# A nanobody against a Flavobacteriaceae HAD family hydrolase

The site's only tryptophan sat in a loop, offering a broad ring for packing amid acidic side chains and short helices. It belonged to our target, a HAD family hydrolase from Flavobacteriaceae. Every structure here was modelled, so each change in binding is a prediction, not a measurement.

Target: MKTILVDAWNTFITESGIDPEIMALLDRFPNPKIIVTNANEEEQAAFGMVNLPYPLYSMSHHPDKTDPYYFECLLKAYELKAEDTVYFEHNADAVASAAAVGIKTHWYDKDLRDHKKLQEFLERSM

Starting nanobody: QVQLQESGGGLVQPGGSLRLSCAASGFTSGISIMGWFRQAPGKEREFVAASGVSSGRTNYADSVKGRFTISTDNAKNTVYLQMNSLNSGDTAVYYCAAFADIDGSGSSDGYKTYWGQGTQVTVSS

In silico complex, binder last:
């Protein structure tokens, strides 16, 4: 069963809180979910990243998700294989970073917020 | 570019109130969150309160809930912290913070943090 990595700020959560459509979509999949962020503990508090419904992974900017090492560490920490992991993210450089370690990725347009395309990606990738 | 100037600190008796202000200048579009942190002598800096600039959504540390209120005046580029029912545990330097969106800069979350220089709050009997 594949694990779904979920971008935090500007995707799953914004200054308005958790996106309810993304939440409802993810809840339709029995797959494990991990929310991924660069945010350190202070930033997590300020952004309201508390009591999230899925586990949160951060390296507190050391490094940011734009460095493939972030995803190498994440895969090791959760004992995951890249081929068993999918990821959606609004930042194109972070998408490229995860793809470089073999994770299947989807670029999520934070302004359009096209949840039909996101659903298609998730369904196709299982 | 963004500069944050705190004011309103001072000496207050237990049970008293203070209102902190933080005026921002050099604002670029994309500041998402403004908030307050504090640091007491010999302690690590801790979160106090934050507000979404556009949404008005607020978050508070448990230790200040019900006593402190954060608010914004976007016309003045200013965030406020109303502090009521102060006690000795609130003595600290209070720092204003702004979290600006920076997409495409190599930051995967698309933000950068700016800090003010701090204002002292002392609660003394």
């Amino acid at each position: 069963m594949k694990t779904i990595l979920v971008d935090a700020w500007n995707t799953f959560i914004t200054e308005s809180g958790i996106d309810p459509e993304i939440m409802a979509l993810l809840d339709r999949f029995p797959n494990p979910k991990i929310i991924v962020t660069n945010a350190n503990e202070e930033e997590q508090a300020a952004f309201g990243m508390v009591n999230l419904p899925y586990p949160l992974y951060s390296m507190s900017h050391h490094p940011d998700k734009t460095d493939p090492y972030y995803f190498e560490c994440l895969l090791k920490a959760y004992e995951l294989k890249a081929e068993d992991t999918v990821y959606f993210e609004h930042n194109a450089d972070a998408v490229a970073s995860a793809a470089a370690v073999g994770i299947k990725t989807h670029w999520y347009d934070k302004d359009l917020r096209d949840h039909k395309k996101l659903q298609e990606f998730l369904e196709r990738s299982m | 570019q963004v500069q944050l100037q705190e004011s309103g600190g001072g000496l207050v008796q237990p049970g008293g109130s203070l209102r902190l202000s933080c005026a921002a200048s050099g604002f670029t579009s994309g500041i998402s969150i403004m908030g307050w942190f504090r640091q007491a002598p010999g302690k690590e800096r801790e979160f106090v309160a934050a507000s979404g600039v556009s949404s008005g959504r607020t978050n508070y540390a448990d230790s200040v809930k019900g006593r402190f209120t954060i608010s914004t005046d976007n016309a003045k580029n200013t965030v406020y912290l109303q502090m009521n029912s102060l006690n000795s545990g609130d003595t600290a330097v209070y720092y204003c913070a702004a979290f600006a969106d920076i997409d495409g800069s190599g930051s995967s979350d698309g933000y950068k943090t700016y800090w003010g220089q701090g204002t002292q709050v002392t609660v003394s009997s």

Numbering is sequential along each chain, not by an antibody scheme. Every edit was in the binder, and each variant was built on the best design so far, the reference.

## The helical patch and CDR2

We began with A50→L, F99→Y and D109→N. A50 lay against target A46, F99 against target E43, A46 and F47, and D109 against target N38. Under these edits, predicted affinity fell sharply. No reliable pose emerged, though crowding near target A46 was one possibility.

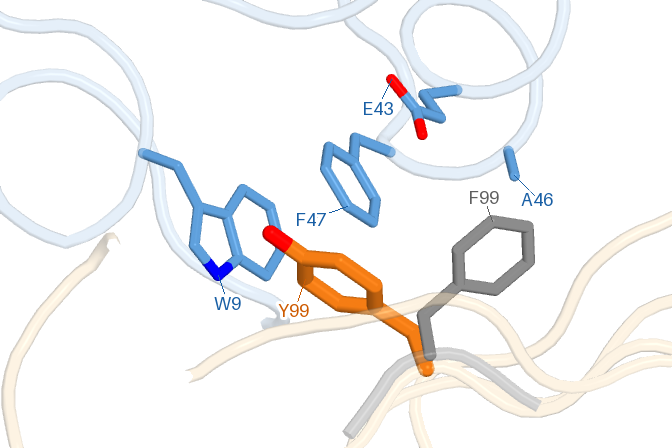
F99→Y laid onto the earlier pose near target W9, E43, A46 and F47, with the old side chain gray, the new one orange and the target blue. Here and below, any dashes link polar atoms that lie close in one sampled model; only those that persist from model to model count as bonds in the text.

Next came I33→V, S54→G and N59→Q. I33 touched target W9, A46 and F47, S54 hydrogen-bonded to target E15, and N59 grazed target residues 45–48. With these introduced, modelled binding improved, and all three were carried forward. V33 kept the same partners, G54 kept the backbone bond, and Q59 settled against target G48. Glutamine's reach or glycine's flexibility may have helped.

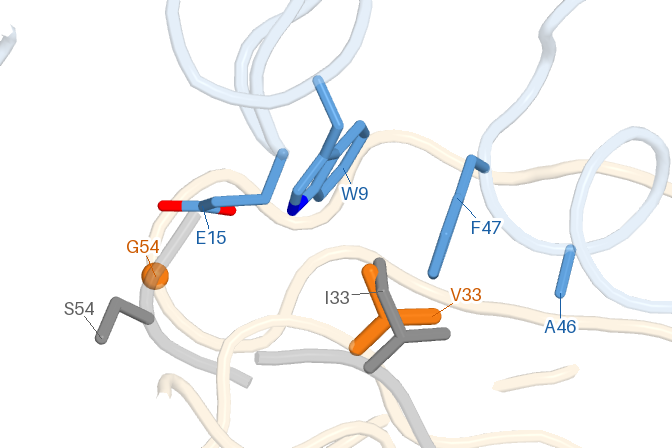
I33→V and S54→G, with target W9, E15, A46 and F47.

A100→S and K112→Y changed CDR3 residues with no steady target contact. The prediction flagged this variant as probably tighter, and it became the reference. S100 only brushed target F47, but Y112 packed on target H61 and D64 and hydrogen-bonded to D64, plausibly a good use of both ring and hydroxyl. Binder S32 and D101 also reached target W9, and D101 bonded to target H90.

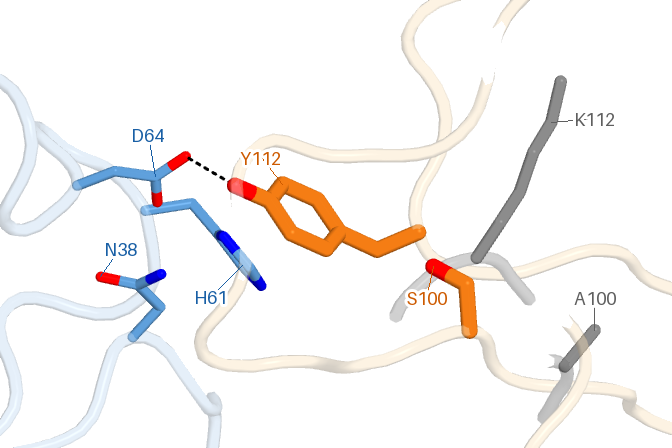
K112→Y and A100→S, with target N38, H61 and D64.

G54→S and Q59→N restored starting residues, replacing one that bonded to target E15 and one that touched target G48. The computed call was that binding went down, so the reference stayed. S54 kept the backbone bond, while N59 barely reached the target, suggesting that at least one of the two earlier edits mattered.

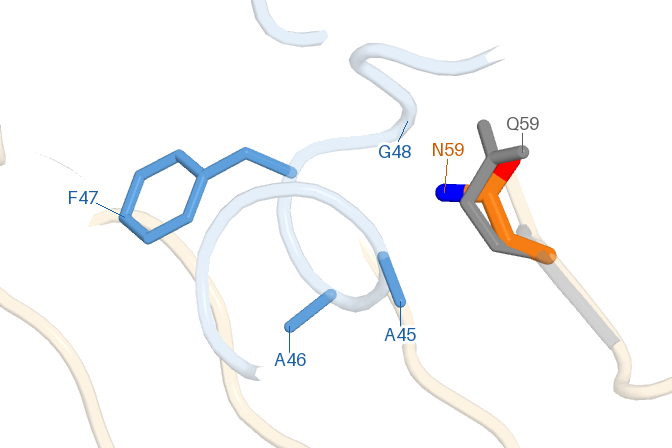
Q59→N, with target A45, A46, F47 and G48.

## CDR3 and its surroundings

Then came G52→S, D103→Y and G104→R. G52 skimmed target E15, and G104's backbone bonded to target N91. D103, though near the like charge of target D7, made a salt bridge with target K65 and hydrogen bonds to target W9, T37, N38 and N91. Benchmarked against the reference, the variant ranked far lower for predicted binding. S52 bonded to target E15 and Y103 to target D7 and K65, but these apparently could not replace the salt bridge and lost packing on target W9. R104 hardly touched the target.

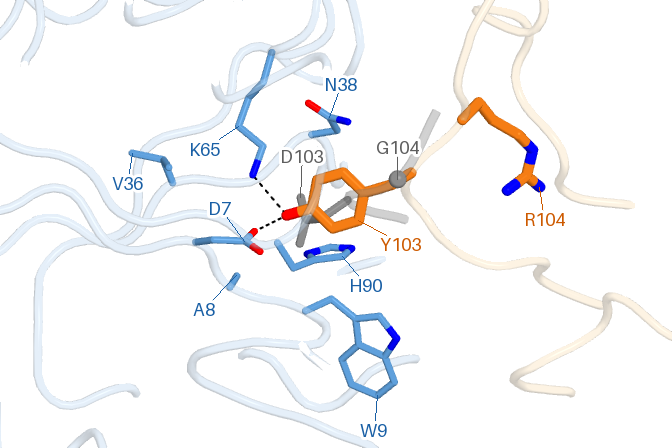
D103→Y and G104→R, with target D7, A8, W9, V36, N38, K65 and H90.

S100→A and Y111→G replaced a serine that brushed target F47 and a tyrosine that by now had no steady contact. Under these edits, expected affinity held steady, and neither was adopted. Contacts at both positions were unchanged, which hinted that Y112, rather than S100, drove the earlier gain.

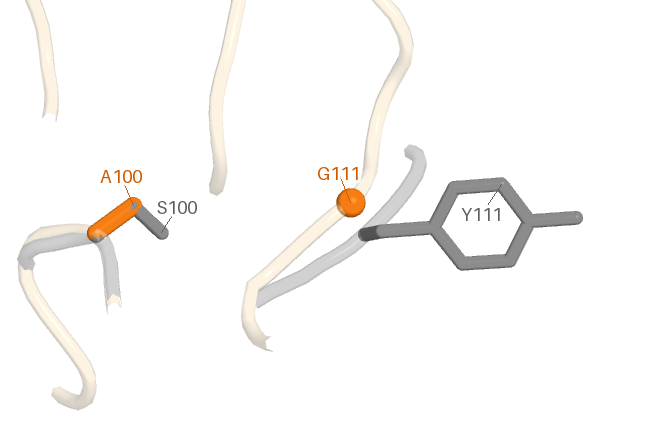
S100→A and Y111→G, with no target residue near enough to draw.

A50→Y and Y112→H altered the contacts with target A46 and with target H61 and D64, respectively. With both introduced, modelled binding weakened greatly. As with leucine at 50, no dependable pose appeared, so that position may have little room, though neither edit was tested alone.

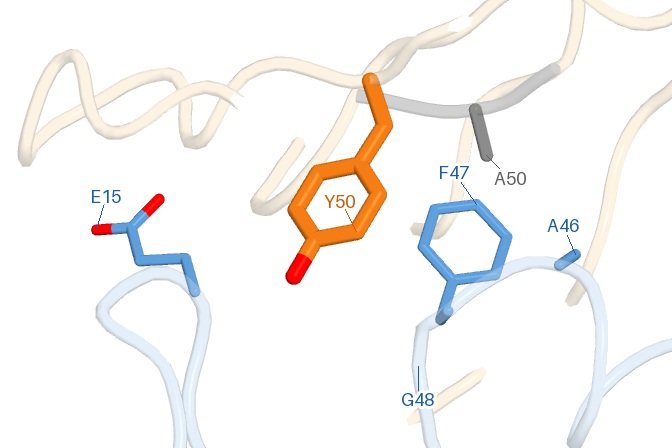
A50→Y, with target E15, A46, F47 and G48.

We turned to V53→I, I102→V and G104→L. V53 grazed target E15, and G104 bonded to target N91. I102 packed on target A39, E43, F47 and H61, its backbone bonding to target N38. This variant was flagged as probably much looser. The pose shifted, and although I53 made a backbone bond to target E15, V102 and L104 lost contact. A smaller residue at 102 or a bulkier one at 104 may have unseated the loop.

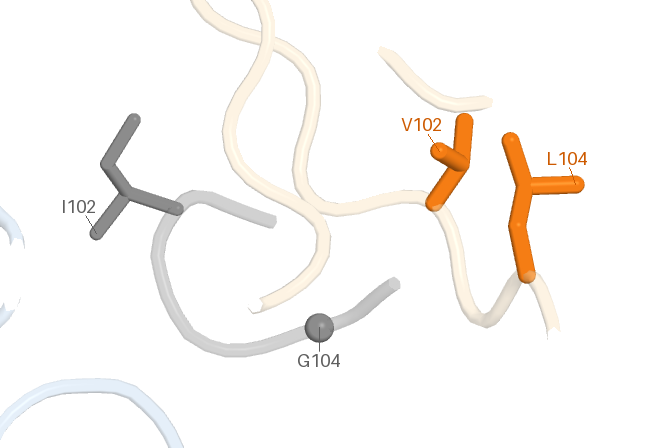
I102→V and G104→L, with the old binder laid onto the new pose and no target residue near enough to draw.

S55→N, D103→Q and G104→T changed residues bonded to the target's E15 backbone, K65 and N91, respectively. The computed call was that binding went far down. N55 and T104 lost contact, and Q103 merely packed on target W9 and H90. Losing the charge that paired with target K65 probably contributed.

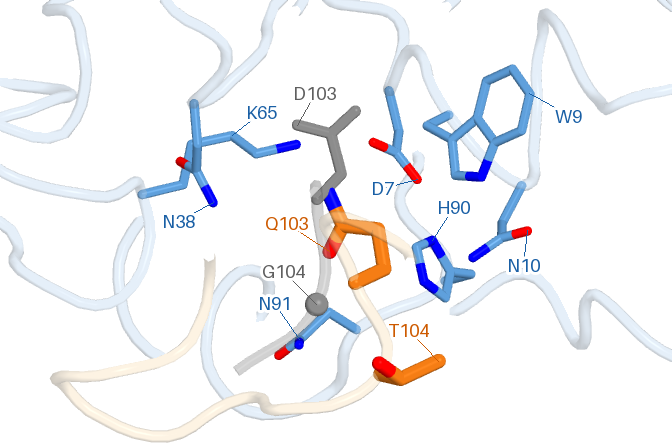
D103→Q and G104→T, with target D7, W9, N10, N38, K65, H90 and N91.

## The aromatic contacts and polar loops

F99→H and Y112→F altered the rings resting on target E43, A46 and F47 and on target H61 and D64. Against the reference, this variant ranked lower for predicted binding. In a shifted pose, H99 bonded to target W9 and F112 moved to target A46 and F47. Without a hydroxyl, F112 could not bond to target D64, which may explain the move.

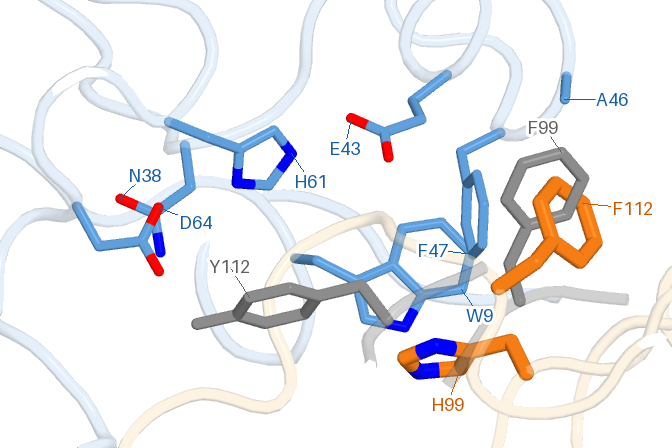
F99→H and Y112→F, with target W9, N38, E43, A46, F47, H61 and D64.

G54→R and D103→N changed the residues bonded to target E15 and K65. Under this pair, predicted affinity dropped. R54 gained a salt bridge with target E15, but the pose moved and N103 lost steady contact. Asparagine is nearly aspartate's shape, so the charge at 103 seemed important.

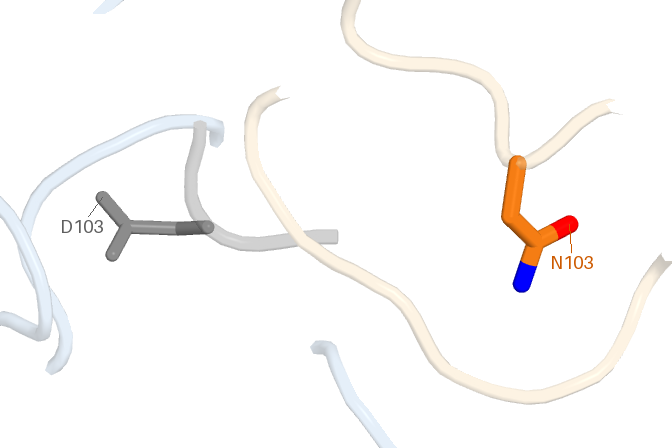
D103→N, with the old binder laid onto the new pose and no target residue near enough to draw.

S105→K and T113→I replaced hydroxyls bonded to target N91 and D93 and to target E43, respectively. With these introduced, modelled binding weakened. The binder shifted, K105 found no steady partner, and I113 only packed on target E43. Short hydrogen-bond donors seemed to suit these acidic edges better.

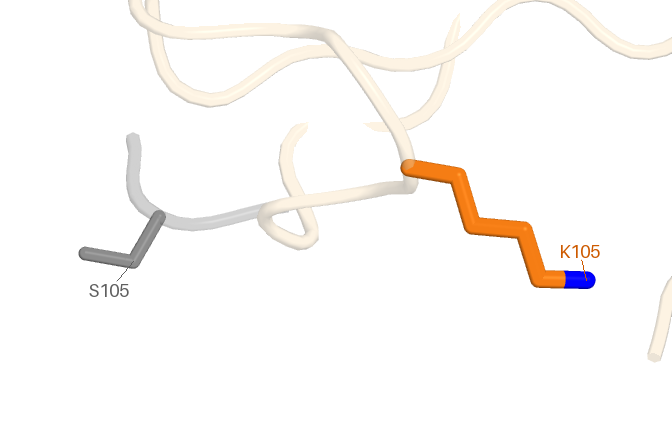
S105→K, with the old binder laid onto the new pose and no target residue near enough to draw.

I102→V and Y112→K changed two residues packed on target H61. The prediction flagged this variant as probably looser. Both lost steady contact as the pose shifted, suggesting that this surface preferred fuller packing, even over a lysine that might have paired with target D64.

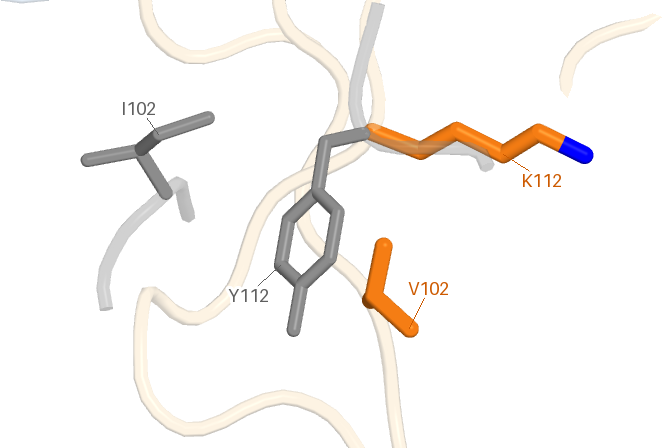
I102→V and Y112→K, with the old binder laid onto the new pose and no target residue near enough to draw.

Q59→I and F99→L altered the contacts with target G48 and with target E43, A46 and F47. The computed call was that binding fell steeply. Neither new residue held contact in the shifted pose, and binder V33 left target W9 and A46. Leucine may have been a poor substitute for a flat ring.

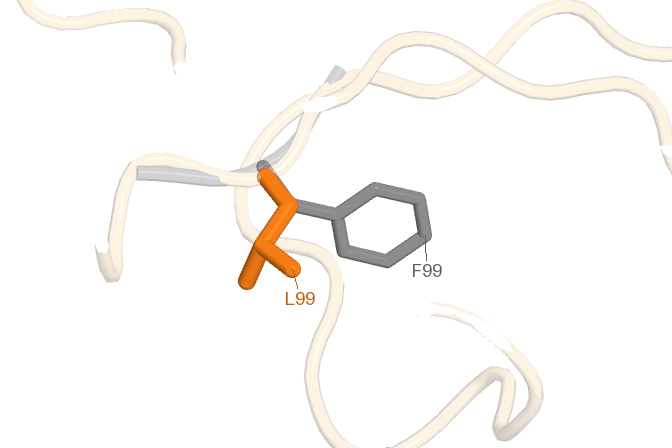
F99→L, with the old binder laid onto the new pose and no target residue near enough to draw.

## The loops around target E15 and W9

G52→E and G54→S replaced glycines that respectively grazed and bonded to target E15. Benchmarked against the reference, the variant ranked far lower for predicted binding. E52 packed on target E15, S54 lost the backbone bond, and binder S32 and V33 left target W9. Repulsion between the glutamates was a plausible contributor.

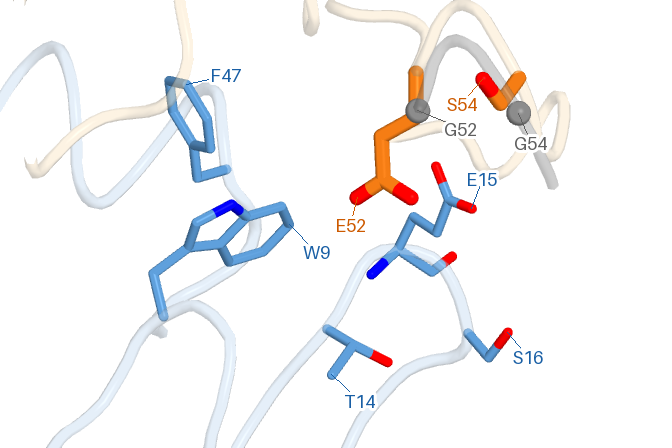
G52→E and G54→S, with target W9, T14, E15, S16 and F47.

G54→N and F99→Y revisited the backbone bond to target E15 and the packing on target E43, A46 and F47. Under these edits, expected affinity declined. N54 added a bond to target E15 and Y99 kept its partners, while binder S32 left target W9. The contacts did not clearly explain the decline.

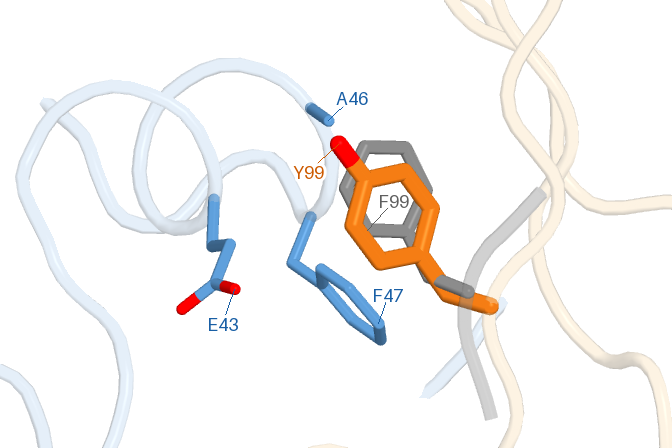
F99→Y, with target E43, A46 and F47.

I102→F, D103→L and Y112→V changed the residues flanking target H61 and the partner of target K65. With these introduced, modelled binding weakened greatly. The pose shifted and all three lost contact, suggesting that hydrophobicity could not replace fit and polar pairing.

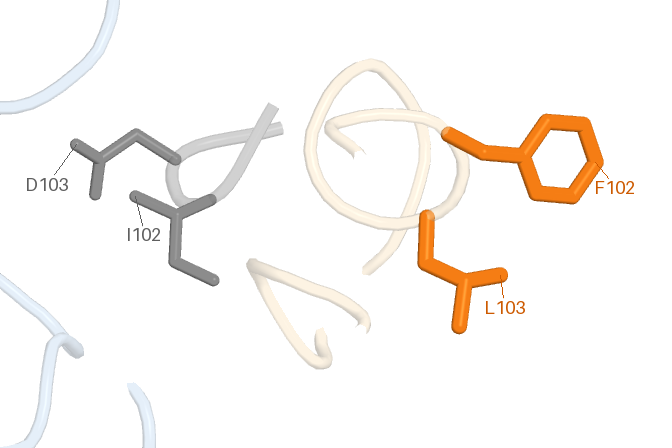
D103→L and I102→F, with the old binder laid onto the new pose and no target residue near enough to draw.

D101→S and G104→Y replaced an aspartate that packed on target W9 and bonded to target N10 and H90, and the glycine bonded to target N91. The prediction flagged this variant as probably much looser. No trustworthy pose emerged, but lost hydrogen bonds or crowding at 104 could have been responsible.

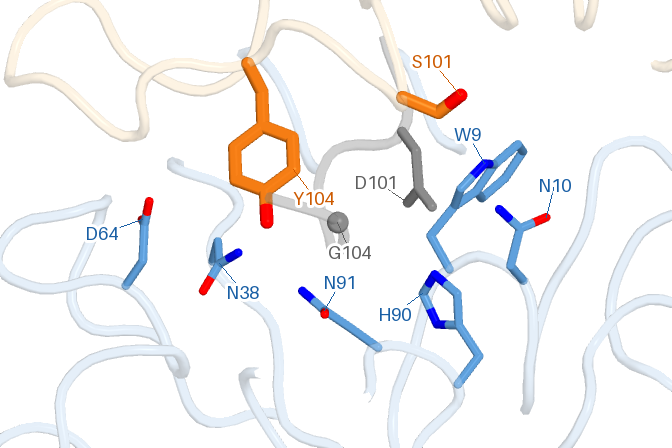
G104→Y and D101→S laid onto the earlier pose, with target W9, N10, N38, D64, H90 and N91.

## What this target wants

The best design carried I33→V, S54→G, N59→Q, A100→S and K112→Y. It was predicted to bind far better than the start, with a confidently modelled interface.

Final nanobody: QVQLQESGGGLVQPGGSLRLSCAASGFTSGISVMGWFRQAPGKEREFVAASGVGSGRTQYADSVKGRFTISTDNAKNTVYLQMNSLNSGDTAVYYCAAFSDIDGSGSSDGYYTYWGQGTQVTVSS

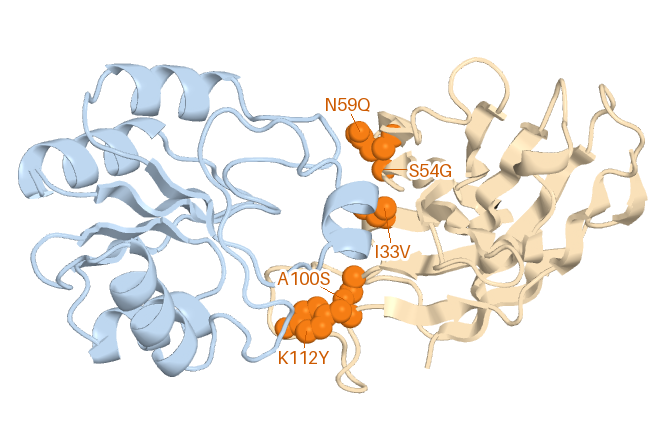
The final complex, with the target pale blue, the binder pale orange and side chains that differ from the start as orange spheres.

Because edits came in groups, single-position preferences remain inferences. The predictions favored a CDR3 with aspartate at 101 for target N10 and H90, isoleucine at 102 against target A39, E43, F47 and H61, and aspartate at 103 for target K65. They favored glycine at 104 and serine at 105 beside target N91, tyrosine at 112 for target H61 and D64, and threonine at 113 for target E43.

On the hydrophobic patch of target W9, A46 and F47, they favored binder V33, F99 and a small A50, with Q59 reaching target G48. Beside target E15, they favored glycines at 52 and 54 and serine at 55. Binder framework residues F37, R45 and F47, never edited, held the target's helix at E42, A45 and A46.

The predictions argued against bulk at 50 or 104, an acid at 52, and losing the charge at 103 or the tyrosine at 112. New hydrogen bonds or salt bridges did not appear to compensate when packing on target W9 was lost.